Scientist: The target is a HIRAN domain-containing protein from an unclassified Mesorhizobium, and the site is a patch of strands and neighbouring loops. The binder is an antibody Fv.

Target sequence: MVMEVAGTRHLLIGTTLGLAPDQPVSLVPEPDNQYDPAAIHVCAGDRCVGYVNRLQAETVGYWLDARTVSASVYRMNGTLDNPKLFIFMSVRPKNEKMAA

Starting binder: VH: EVQLQQSGAELVKPGASVKISCKASGYTFTSWLMNWVKQSRGKSLEWIGYILPVSDLKNYNQRFKGKATLTVDKSSSTAYIQLNSLTSEDSAVYYCARFDTGTPGNTAYWGQGTSVTVSS VL: DIVMTQTTSSLSASLGDRVTISCRASQDIDKQVNWYQQKPDGTVKLLLYYASKLQSGVPSRFSGSGSGTDYSLTISNLEPEDIATYYCQQDFNLRRTFGGGTKLEIK

Predicted complex (target, then binder):
């Protein structure tokens, strides 16, 4: 599934986006966040580039716990002042390959 | 130019604590994870943990929970590791590092290392 | 945590040789492995990322391969400057654990 990453402008302003299509990204939950315990960072390597949007954060949080999730850069749009980042997320059943 | 400048060598007694600094420059400190790595003499690199300065998100290698505490000072772009209840097993070189290998043109950046010697 | 294993801790070779250093992950890491060179003075340099992609400024005699749990670094036409310890590092998740290292000596 494809989703737009939230908060990219505020995290990336003043820097070059520097991401490539198909580049892996990590989804990093913040369960101890007192303001938004459902918050999930999107990180390219060590760089936090945004968040999973509010509408999808709870569901993605469930998938991260219960399923096998991977994510990659899908495309980048927008401008240096207003970058738009889209990721592709693959959600698969947990332990799908363990039965072999 | 990205630079990670660490504080100087420490000679400490068993049971004491030590705090190592890592001052970052040349990039947006708050949006990048800062990692810490231990290397005992003649041994391999051991990942200790990371901290994300913008949100204070931390993750530790289980082997270092209770031993290490990661903090940052955003106003000075400086990361810290505090090592508690020191023993001779804590004698090592400690590195701060930024592991950004997933983007073309980026690389991993390492501090110069800080030697900690625990002696009786 | 994902355990990275380099079973060869030390390797000796002649100038001009081809050497291969192996690394095994405790689970499938989908090519998300980096290779580092640590010179004797302690400096650490990234050589390869995503199993086989060469970092800018790294000589083409370094190459990488592998998939799943098994990965390797190959150095062809060995040169004196290649005296170092080589580490694999998993990059599948942000808990980036390292292999035990392989020390390369030139006889």
């Amino acid at each position: 599934m494809v989703m737009e990453v939230a908060g990219t402008r505020h995290l990336l302003i003043g820097t070059t986006l520097g991401l490539a299509p198909d580049q892996p990204v990590s989804l990093v939950p913040e369960p101890d966040n007192q303001y938004d315990p459902a918050a999930i960072h999107v990180c390219a390597g060590d760089r936090c580039v945004g968040y999973v949007n509010r509408l999808q954060a709870e569901t993605v949080g469930y998938w991260l716990d219960a399923r096998t999730v991977s994510a990659s850069v899908y495309r980048m749009n927008g401008t240096l002042d207003n970058p738009k980042l889209f990721i592709f997320m693959s959600v698969r059943p947990k332990n799908e390959k363990m039965a072999a | 130019e990205v630079q990670l400048q660490q504080s100087g060598a420490e000679l400490v007694k068993p049971g004491a604590s030590v705090k190592i600094s890592c001052k970052a420059s040349g990039y947006t400190f708050t949006s990048w994870l800062m990692n810490w790595v231990k290397q005992s003499r003649g041994k391999s690199l051991e990942w200790i943990g990371y901290i994300l300065p913008v949100s204070d998100l931390k993750n530790y290698n289980q082997r270092f929970k209770g031993k290490a505490t990661l903090t940052v000072d955003k106003s000075s772009s400086t990361a810290y590791i505090q090592l508690n209840s020191l023993t001779s097993e804590d004698s090592a070189v400690y590195y701060c590092a930024r592991f950004d290998t997933g983007t073309p043109g980026n690389t991993a950046y390492w501090g110069q290392g800080t030697s900690v010697t625990v002696s009786s | 945590d994902i355990v990275m294993t380099q079973t060869t801790s030390s390797l000796s070779a002649s100038l001009g040789d081809r050497v291969t250093i192996s690394c095994r992950a405790s689970q499938d890491i989908d090519k998300q492995v980096n290779w580092y060179q640590q010179k004797p003075d302690g400096t650490v340099k990234l050589l390869l990322y995503y199993a086989s992609k060469l970092q800018s400024g790294v000589p083409s005699r370094f190459s990488g391969s592998g998939s799943g749990t098994d990965y390797s670094l190959t150095i062809s036409n060995l040169e004196p400057e290649d005296i170092a310890t080589y580490y694999c590092q998993q990059d599948f998740n942000l808990r980036r654990t390292f292999g035990g290292g392989t020390k390369l000596e030139i006889k």

H: and L: mark heavy- and light-chain residues, numbered sequentially along each chain; unprefixed residues are the target's. How does the binder sit at first?

Colleague: Every structure and binding effect here is computed, not measured. The target's loop residue Asp46 forms hydrogen bonds with H:Leu33, H:Asn35 and H:Phe99, and a salt bridge with L:Arg96. CDR-H2 lies against Val28, Glu30, His41 and Cys48. Each round builds on the current lead, initially this design.

Scientist: H:Thr28 grazes Thr15, while H:Leu33 rests against Asp46 and bonds with its backbone. How does H:Thr28→Asn/H:Leu33→Ser change binding?

Colleague: It erodes predicted binding. No reliable bound arrangement emerges, so I can only infer that serine is too small and polar to replace leucine's packing.

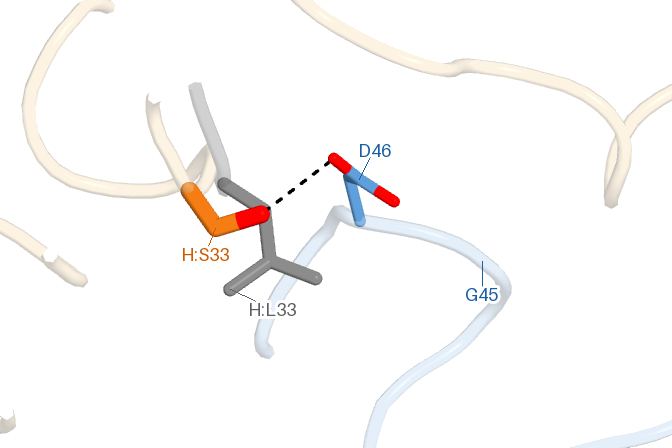
H:Leu33→Ser near Gly45 and Asp46, with the old side chain gray, the new one orange and target residues blue. Here and below, any dashes link polar atoms that lie close in one sampled model; the text goes by what most predictions agree on, which may be fewer bonds.

Scientist: H:Tyr50 lightly touches Val28, as H:Arg98 does Asp46. Does H:Tyr50→Gly/H:Arg98→Ser give better affinity than the current lead?

Colleague: No, far poorer predicted affinity, and the binder cannot be placed with confidence. Such faint contacts don't explain that; these large residues may instead support the binding loops.

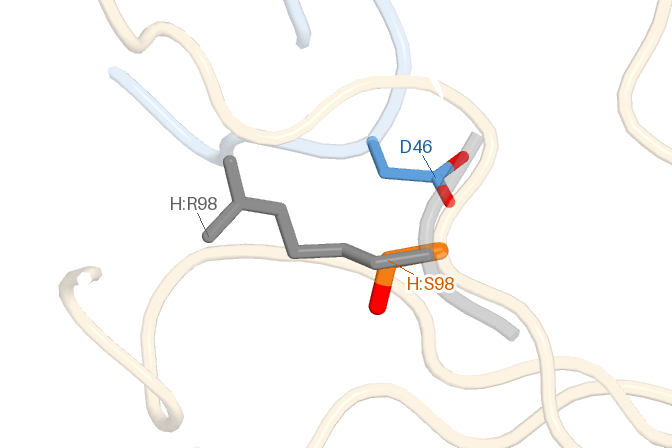
H:Arg98→Ser near Asp46, with the variant superimposed on the earlier design's pose.

Scientist: H:Trp32 lies against Asp46 and Arg47, and H:Phe99 has a backbone hydrogen bond to Asp46. If built, would H:Trp32→Tyr/H:Phe99→Ile beat the current lead?

Colleague: Probably not; they are predicted to be even. Tyrosine keeps the aromatic packing, and isoleucine adds a backbone bond to Asp46. The binder shifts, gaining a salt bridge from L:Asp28 to target Arg92 but losing the H:Ser55 bond to His41 and the H:Leu57 contact with Val28. Gains and losses may cancel.

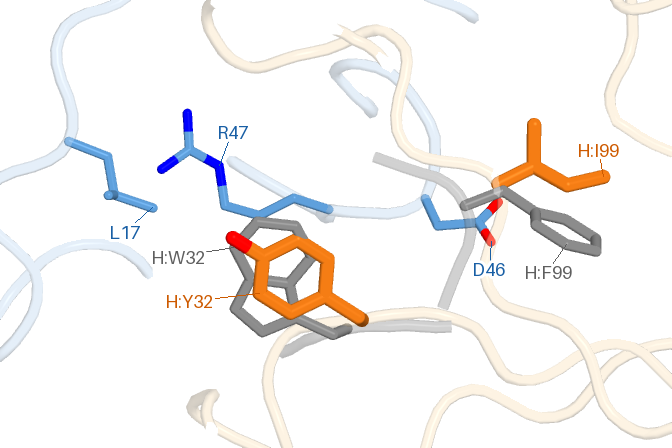
H:Trp32→Tyr/H:Phe99→Ile with Leu17, Asp46 and Arg47.

Scientist: H:Leu52 sits against His41 and Cys48, and L:Tyr50 brushes Pro24. I would like to know how H:Leu52→Tyr/L:Tyr50→Lys compares in affinity.

Colleague: It is predicted to fall short of the current lead, with no dependable placement. Tyrosine may crowd the leucine's space, though the new lysine could also be responsible.

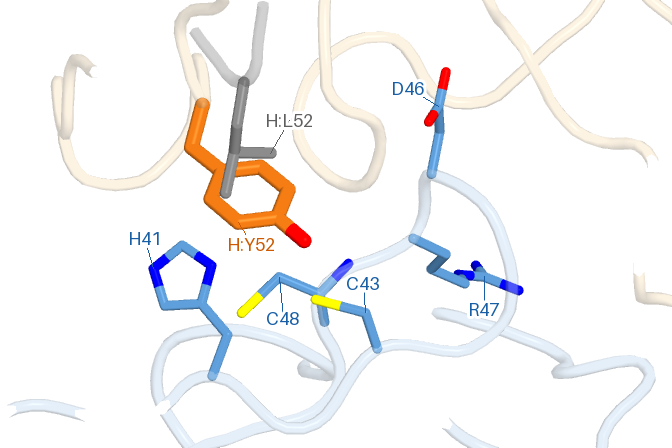
H:Leu52→Tyr with His41, Cys43 and Cys48.

Scientist: In CDR-H2, neither H:Val54 nor H:Asp56 contacts the target steadily. What does H:Val54→Phe/H:Asp56→Gly do to binding?

Colleague: It boosts predicted binding, and both substitutions enter the current lead. H:Phe54 reaches His10 and Leu11 on a target helix, probably burying surface that valine is too short to cover. H:Gly56 makes no lasting contact but might help the loop turn.

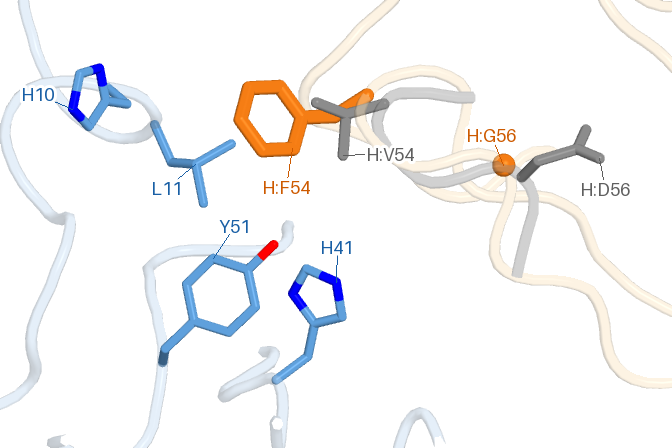
H:Val54→Phe/H:Asp56→Gly with His10, Leu11, His41 and Tyr51.

Scientist: H:Ala97 just reaches Asp46, and L:Asp28 has no stable target partner. Does H:Ala97→Pro/L:Asp28→Gly improve affinity?

Colleague: No, computed affinity is about equal, so neither is kept. Neither new residue engages the target, suggesting that these positions contribute little directly.

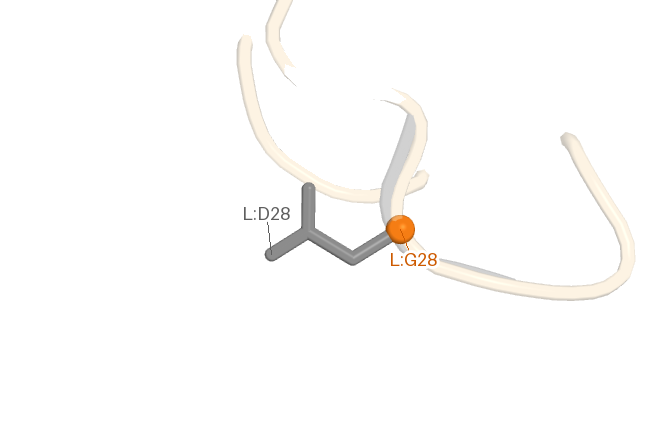
L:Asp28→Gly, with the old binder superimposed on the new pose and no target residue close enough to draw.

Scientist: H:Phe54 covers His10 and Leu11, while L:Asp30 lacks a steady contact. Would H:Phe54→Tyr/L:Asp30→Ser outdo the current lead?

Colleague: Probably not; the predictions put them level, and phenylalanine stays. Tyrosine covers the same helix residues and the serine remains unengaged, so either aromatic ring seems to serve.

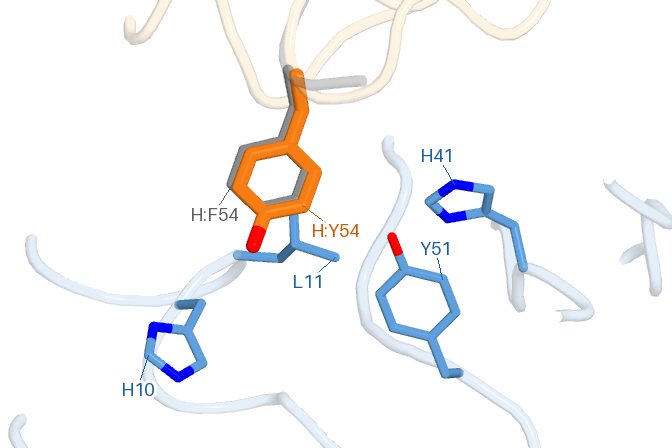
H:Phe54→Tyr with His10, Leu11, His41 and Tyr51.

Scientist: H:Leu33 holds Asp46 through packing and a backbone bond, and H:Pro104 now only skims Ala20. How does H:Leu33→Asn/H:Pro104→Phe compare?

Colleague: Its modelled affinity falls short. Asparagine keeps the Asp46 contacts and phenylalanine meets Ala20 and Gln23, but H:Thr103 loses its Gly18 contact and its bond to Gln23. Removing proline may reshape CDR-H3, or the polar asparagine may be a poor substitute for leucine.

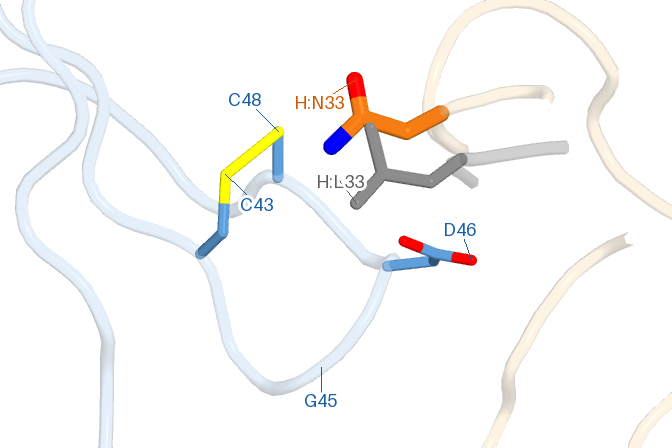
H:Leu33→Asn with Cys43, Gly45, Asp46 and Cys48.

Scientist: H:Phe99 has its backbone bond to Asp46, and L:Phe92 has no regular target contact. Briefly, how does H:Phe99→Tyr/L:Phe92→Ile affect binding?

Colleague: It leaves predicted binding about as is. The binder shifts, tyrosine only grazes Asp46, H:Thr103 leaves Gly18, and isoleucine finds no partner. The contacts don't explain why those losses cost so little.

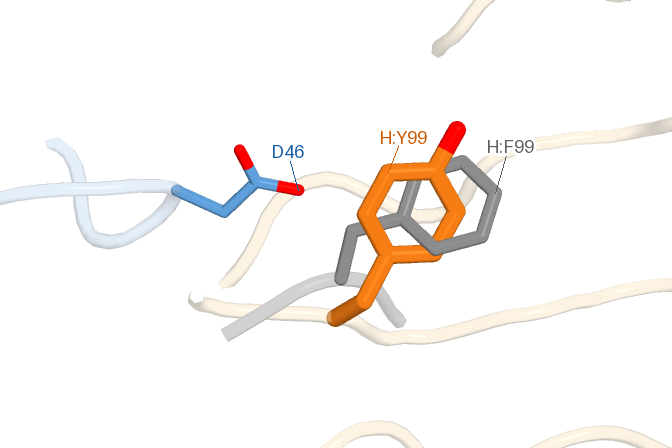
H:Phe99→Tyr near Asp46, with the old binder superimposed on the new pose.

Scientist: H:Leu33 rests on Asp46, and H:Leu57 spans Val28, Glu30 and His41. Does H:Leu33→Val/H:Leu57→Ile give better affinity?

Colleague: No, poorer predicted affinity. Valine retains the Asp46 contacts, and H:Arg98 also settles against that residue, but isoleucine keeps only Glu30. Side chains that branch next to the backbone may fit these spots less well than leucine.

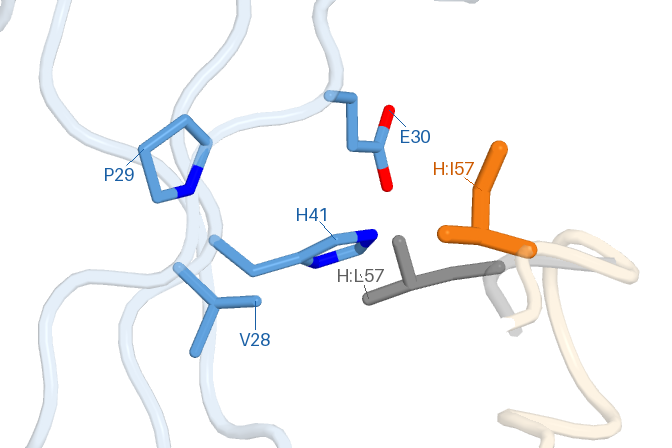
H:Leu57→Ile with Val28, Pro29, Glu30 and His41.

Scientist: H:Leu52 contacts His41 and Cys48, and L:Leu94 in CDR-L3 contacts Ser26 and Cys43. If made, would H:Leu52→Met/L:Leu94→Phe beat the current lead?

Colleague: Probably not; it is expected to fall far short. No trustworthy complex emerges. The longer methionine or the bulkier ring may disrupt a close fit against the strands.

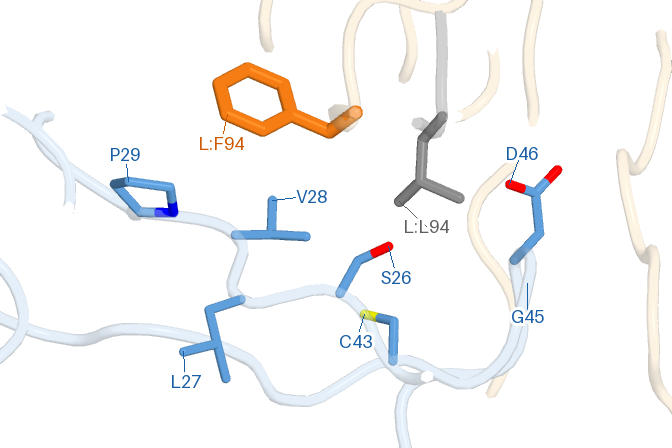
L:Leu94→Phe with Ser26, Val28, Cys43 and Gly45.

Scientist: H:Phe99 still has its backbone bond to Asp46, and L:Phe92 remains unengaged. How does H:Phe99→Gly/L:Phe92→Arg compare in affinity?

Colleague: It is predicted to outperform the current lead by a wide margin, and both substitutions carry forward. Glycine keeps the bond, and H:Asp100 adds a backbone-to-backbone bond with Asp46. H:Thr101 meets Ala44 and H:Ser31 bonds to Arg47, although H:Thr103 gives up Gly18 and Gln23. Glycine's small size and flexibility plausibly let CDR-H3 settle against the Asp46 loop. L:Arg92 makes no steady contact, but an indirect contribution remains possible.

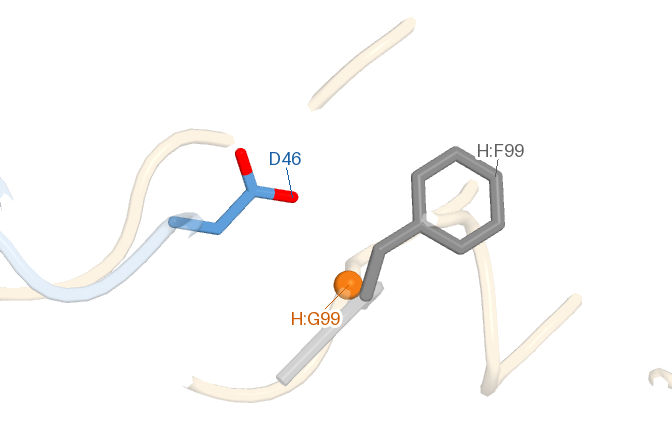
H:Phe99→Gly near Asp46.

Scientist: H:Ser55 hydrogen-bonds to His41, and L:Leu94 nestles against Ser26, Cys43 and Gly45. How does H:Ser55→Ala/L:Leu94→Asn change binding?

Colleague: It sharply erodes predicted binding, despite a new contact between H:Leu33 and Cys48. Alanine merely brushes Glu30, His41 and Tyr51, while asparagine skims Ser26, Leu27 and Val28. Losing the hydroxyl's bond, the hydrophobic packing or both is the likely cause.

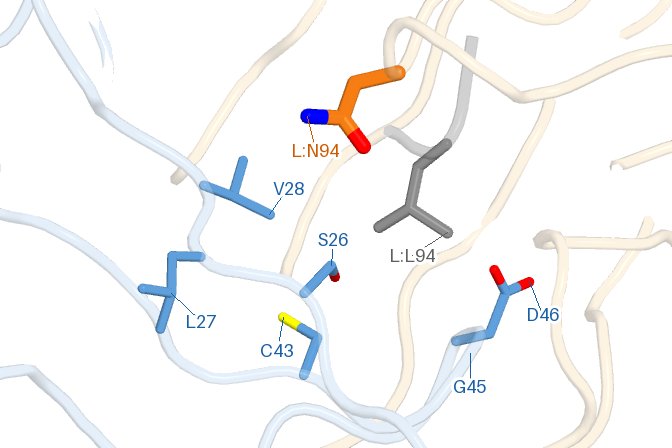
L:Leu94→Asn with Ser26, Leu27, Val28, Cys43 and Gly45.

Scientist: H:Phe54 lies on His10 and Leu11, and H:Gly99 bonds to Asp46. Does H:Phe54→Ser/H:Gly99→Phe raise affinity?

Colleague: No, computed affinity is far poorer. Serine loses the helix. H:Phe99 keeps its own bond, but the bonds from H:Asp100 to Asp46 and H:Ser31 to Arg47 disappear, as does the H:Thr103 contact with Pro24. That fits a ring helping at H:54 and hindering at H:99, without separating the effects.

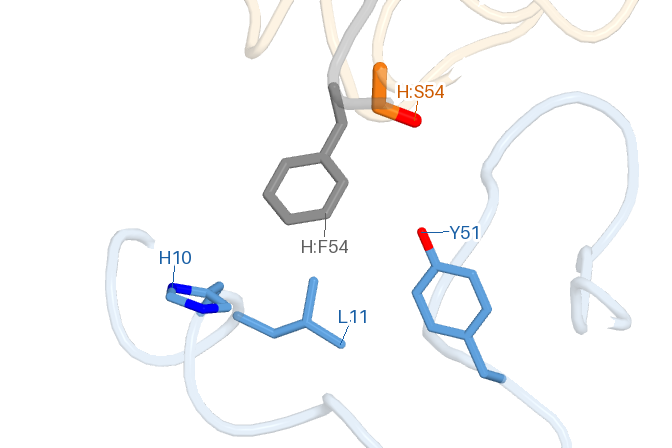
H:Phe54→Ser with His10, Leu11 and Tyr51.

Scientist: In CDR-H3, H:Thr103 leans on Pro24 and H:Asn106 grazes Asp46. Would H:Thr103→Ile/H:Asn106→Gly beat the current lead?

Colleague: Probably not; it is predicted to fall far short. Isoleucine keeps Pro24, glycine has no steady contact, and the binder shifts. H:Leu57 gains Tyr51, L:Leu94 gains Val28, and H:Lys65 forms a salt bridge with Asp32. However, H:Leu52 and H:Ser55 lose His41, and H:Thr101 loses Ala44. The contacts given up apparently matter more.

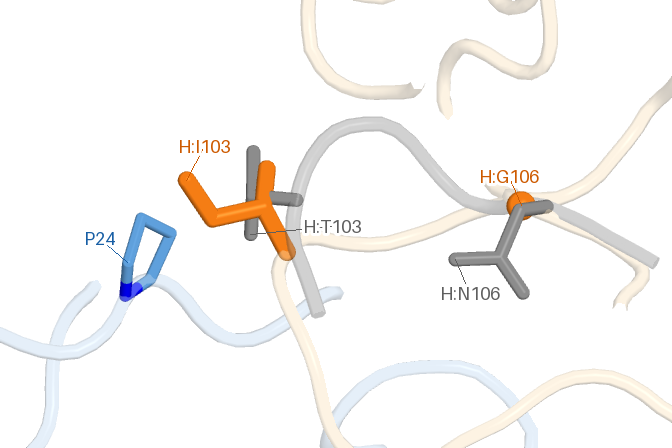
H:Thr103→Ile/H:Asn106→Gly with Pro24.

Scientist: H:Gly102 lightly touches Gly45, and L:Leu94 covers Ser26, Cys43 and Gly45. Where does H:Gly102→Leu/L:Leu94→Gln stand against the current lead?

Colleague: Its predicted affinity falls short. H:Leu102 still only brushes Gly45, and glutamine trades the old contacts for Val28. H:Leu33 gains Cys48, but that probably cannot replace the lost hydrophobic fit around Cys43.

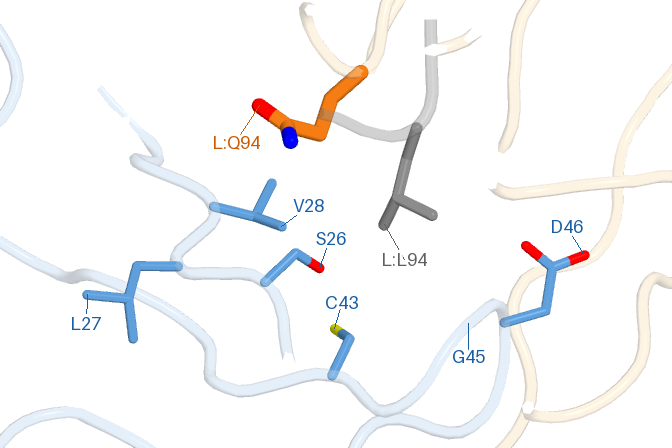
L:Leu94→Gln with Ser26, Val28, Cys43 and Gly45.

Scientist: H:Thr101 has a backbone bond to Gln23 and rests on Ala44, while L:Leu94 covers the same patch. What does H:Thr101→Ser/L:Leu94→Val do to binding?

Colleague: It greatly weakens modelled binding. Serine keeps Gln23 but loses Ala44, valine contacts Val28 instead, and the H:Ser31 bond to Arg47 disappears. Each side chain is one carbon smaller, suggesting that reach matters even when the chemistry is similar.

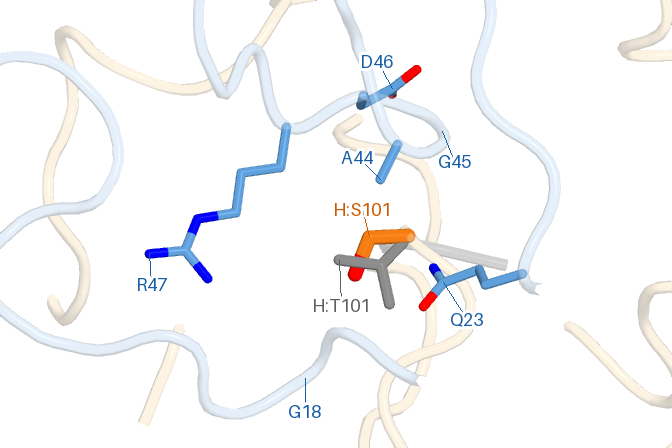
H:Thr101→Ser with Gln23, Ala44, Asp46 and Arg47.

Scientist: H:Ser31 lies against Arg47 and bonds to it and to the Cys48 backbone, while H:Gly99 bonds to Asp46. Does H:Ser31→Arg/H:Gly99→Ser give better affinity?

Colleague: No, far poorer predicted affinity, with no convincing bound arrangement. Arginine may crowd or repel Arg47, and serine may disfavor a backbone shape that glycine allows.

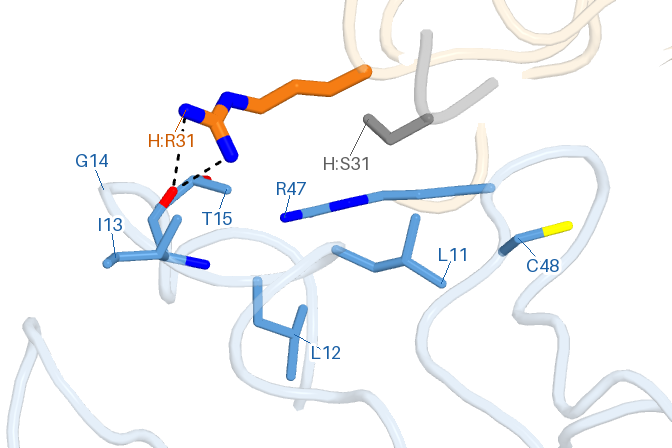
H:Ser31→Arg with Leu11, Thr15, Arg47 and Cys48.

Scientist: Which design is best overall?

Colleague: The one carrying H:Val54→Phe/H:Asp56→Gly/H:Phe99→Gly/L:Phe92→Arg. It is predicted to bind far better than the starting design, with moderate confidence in its interface.

Final binder: VH: EVQLQQSGAELVKPGASVKISCKASGYTFTSWLMNWVKQSRGKSLEWIGYILPFSGLKNYNQRFKGKATLTVDKSSSTAYIQLNSLTSEDSAVYYCARGDTGTPGNTAYWGQGTSVTVSS VL: DIVMTQTTSSLSASLGDRVTISCRASQDIDKQVNWYQQKPDGTVKLLLYYASKLQSGVPSRFSGSGSGTDYSLTISNLEPEDIATYYCQQDRNLRRTFGGGTKLEIK

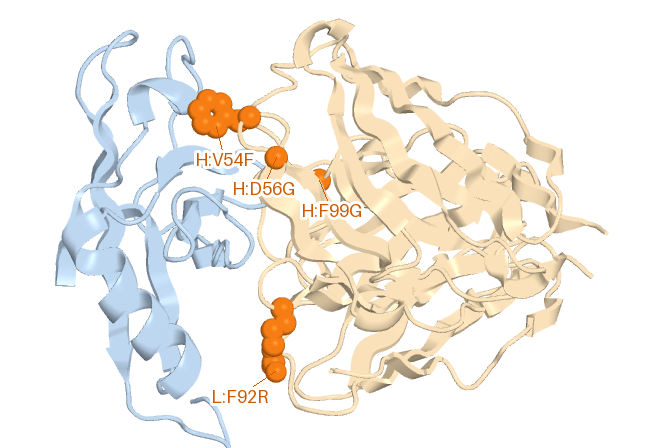
The whole final complex, with the target pale blue, the binder pale orange and side chains that differ from the start as orange spheres.

Scientist: What does this target want from a binder?

Colleague: The predictions favor surrounding Asp46 with backbone hydrogen bonds from H:Leu33, H:Gly99 and H:Asp100, a hydrogen bond from H:Asn35 and a salt bridge from L:Arg96. Around that core, they favor aromatic rings at H:32, against Asp46 and Arg47, and at H:54, against His10 and Leu11. Small hydroxyl-bearing residues suit the tighter spots: H:Ser31 at Arg47, H:Ser55 at His41 and H:Thr101 at Ala44. Leucine is preferred at H:33, and against the strands at H:52, H:57 and L:94.

They disfavor changing those leucines' size, shape or polarity, adding bulk at H:31 or H:99, and stripping possible loop supports such as H:Tyr50, H:Arg98 and H:Asn106. Because the substitutions come in pairs, each single-position preference remains an inference.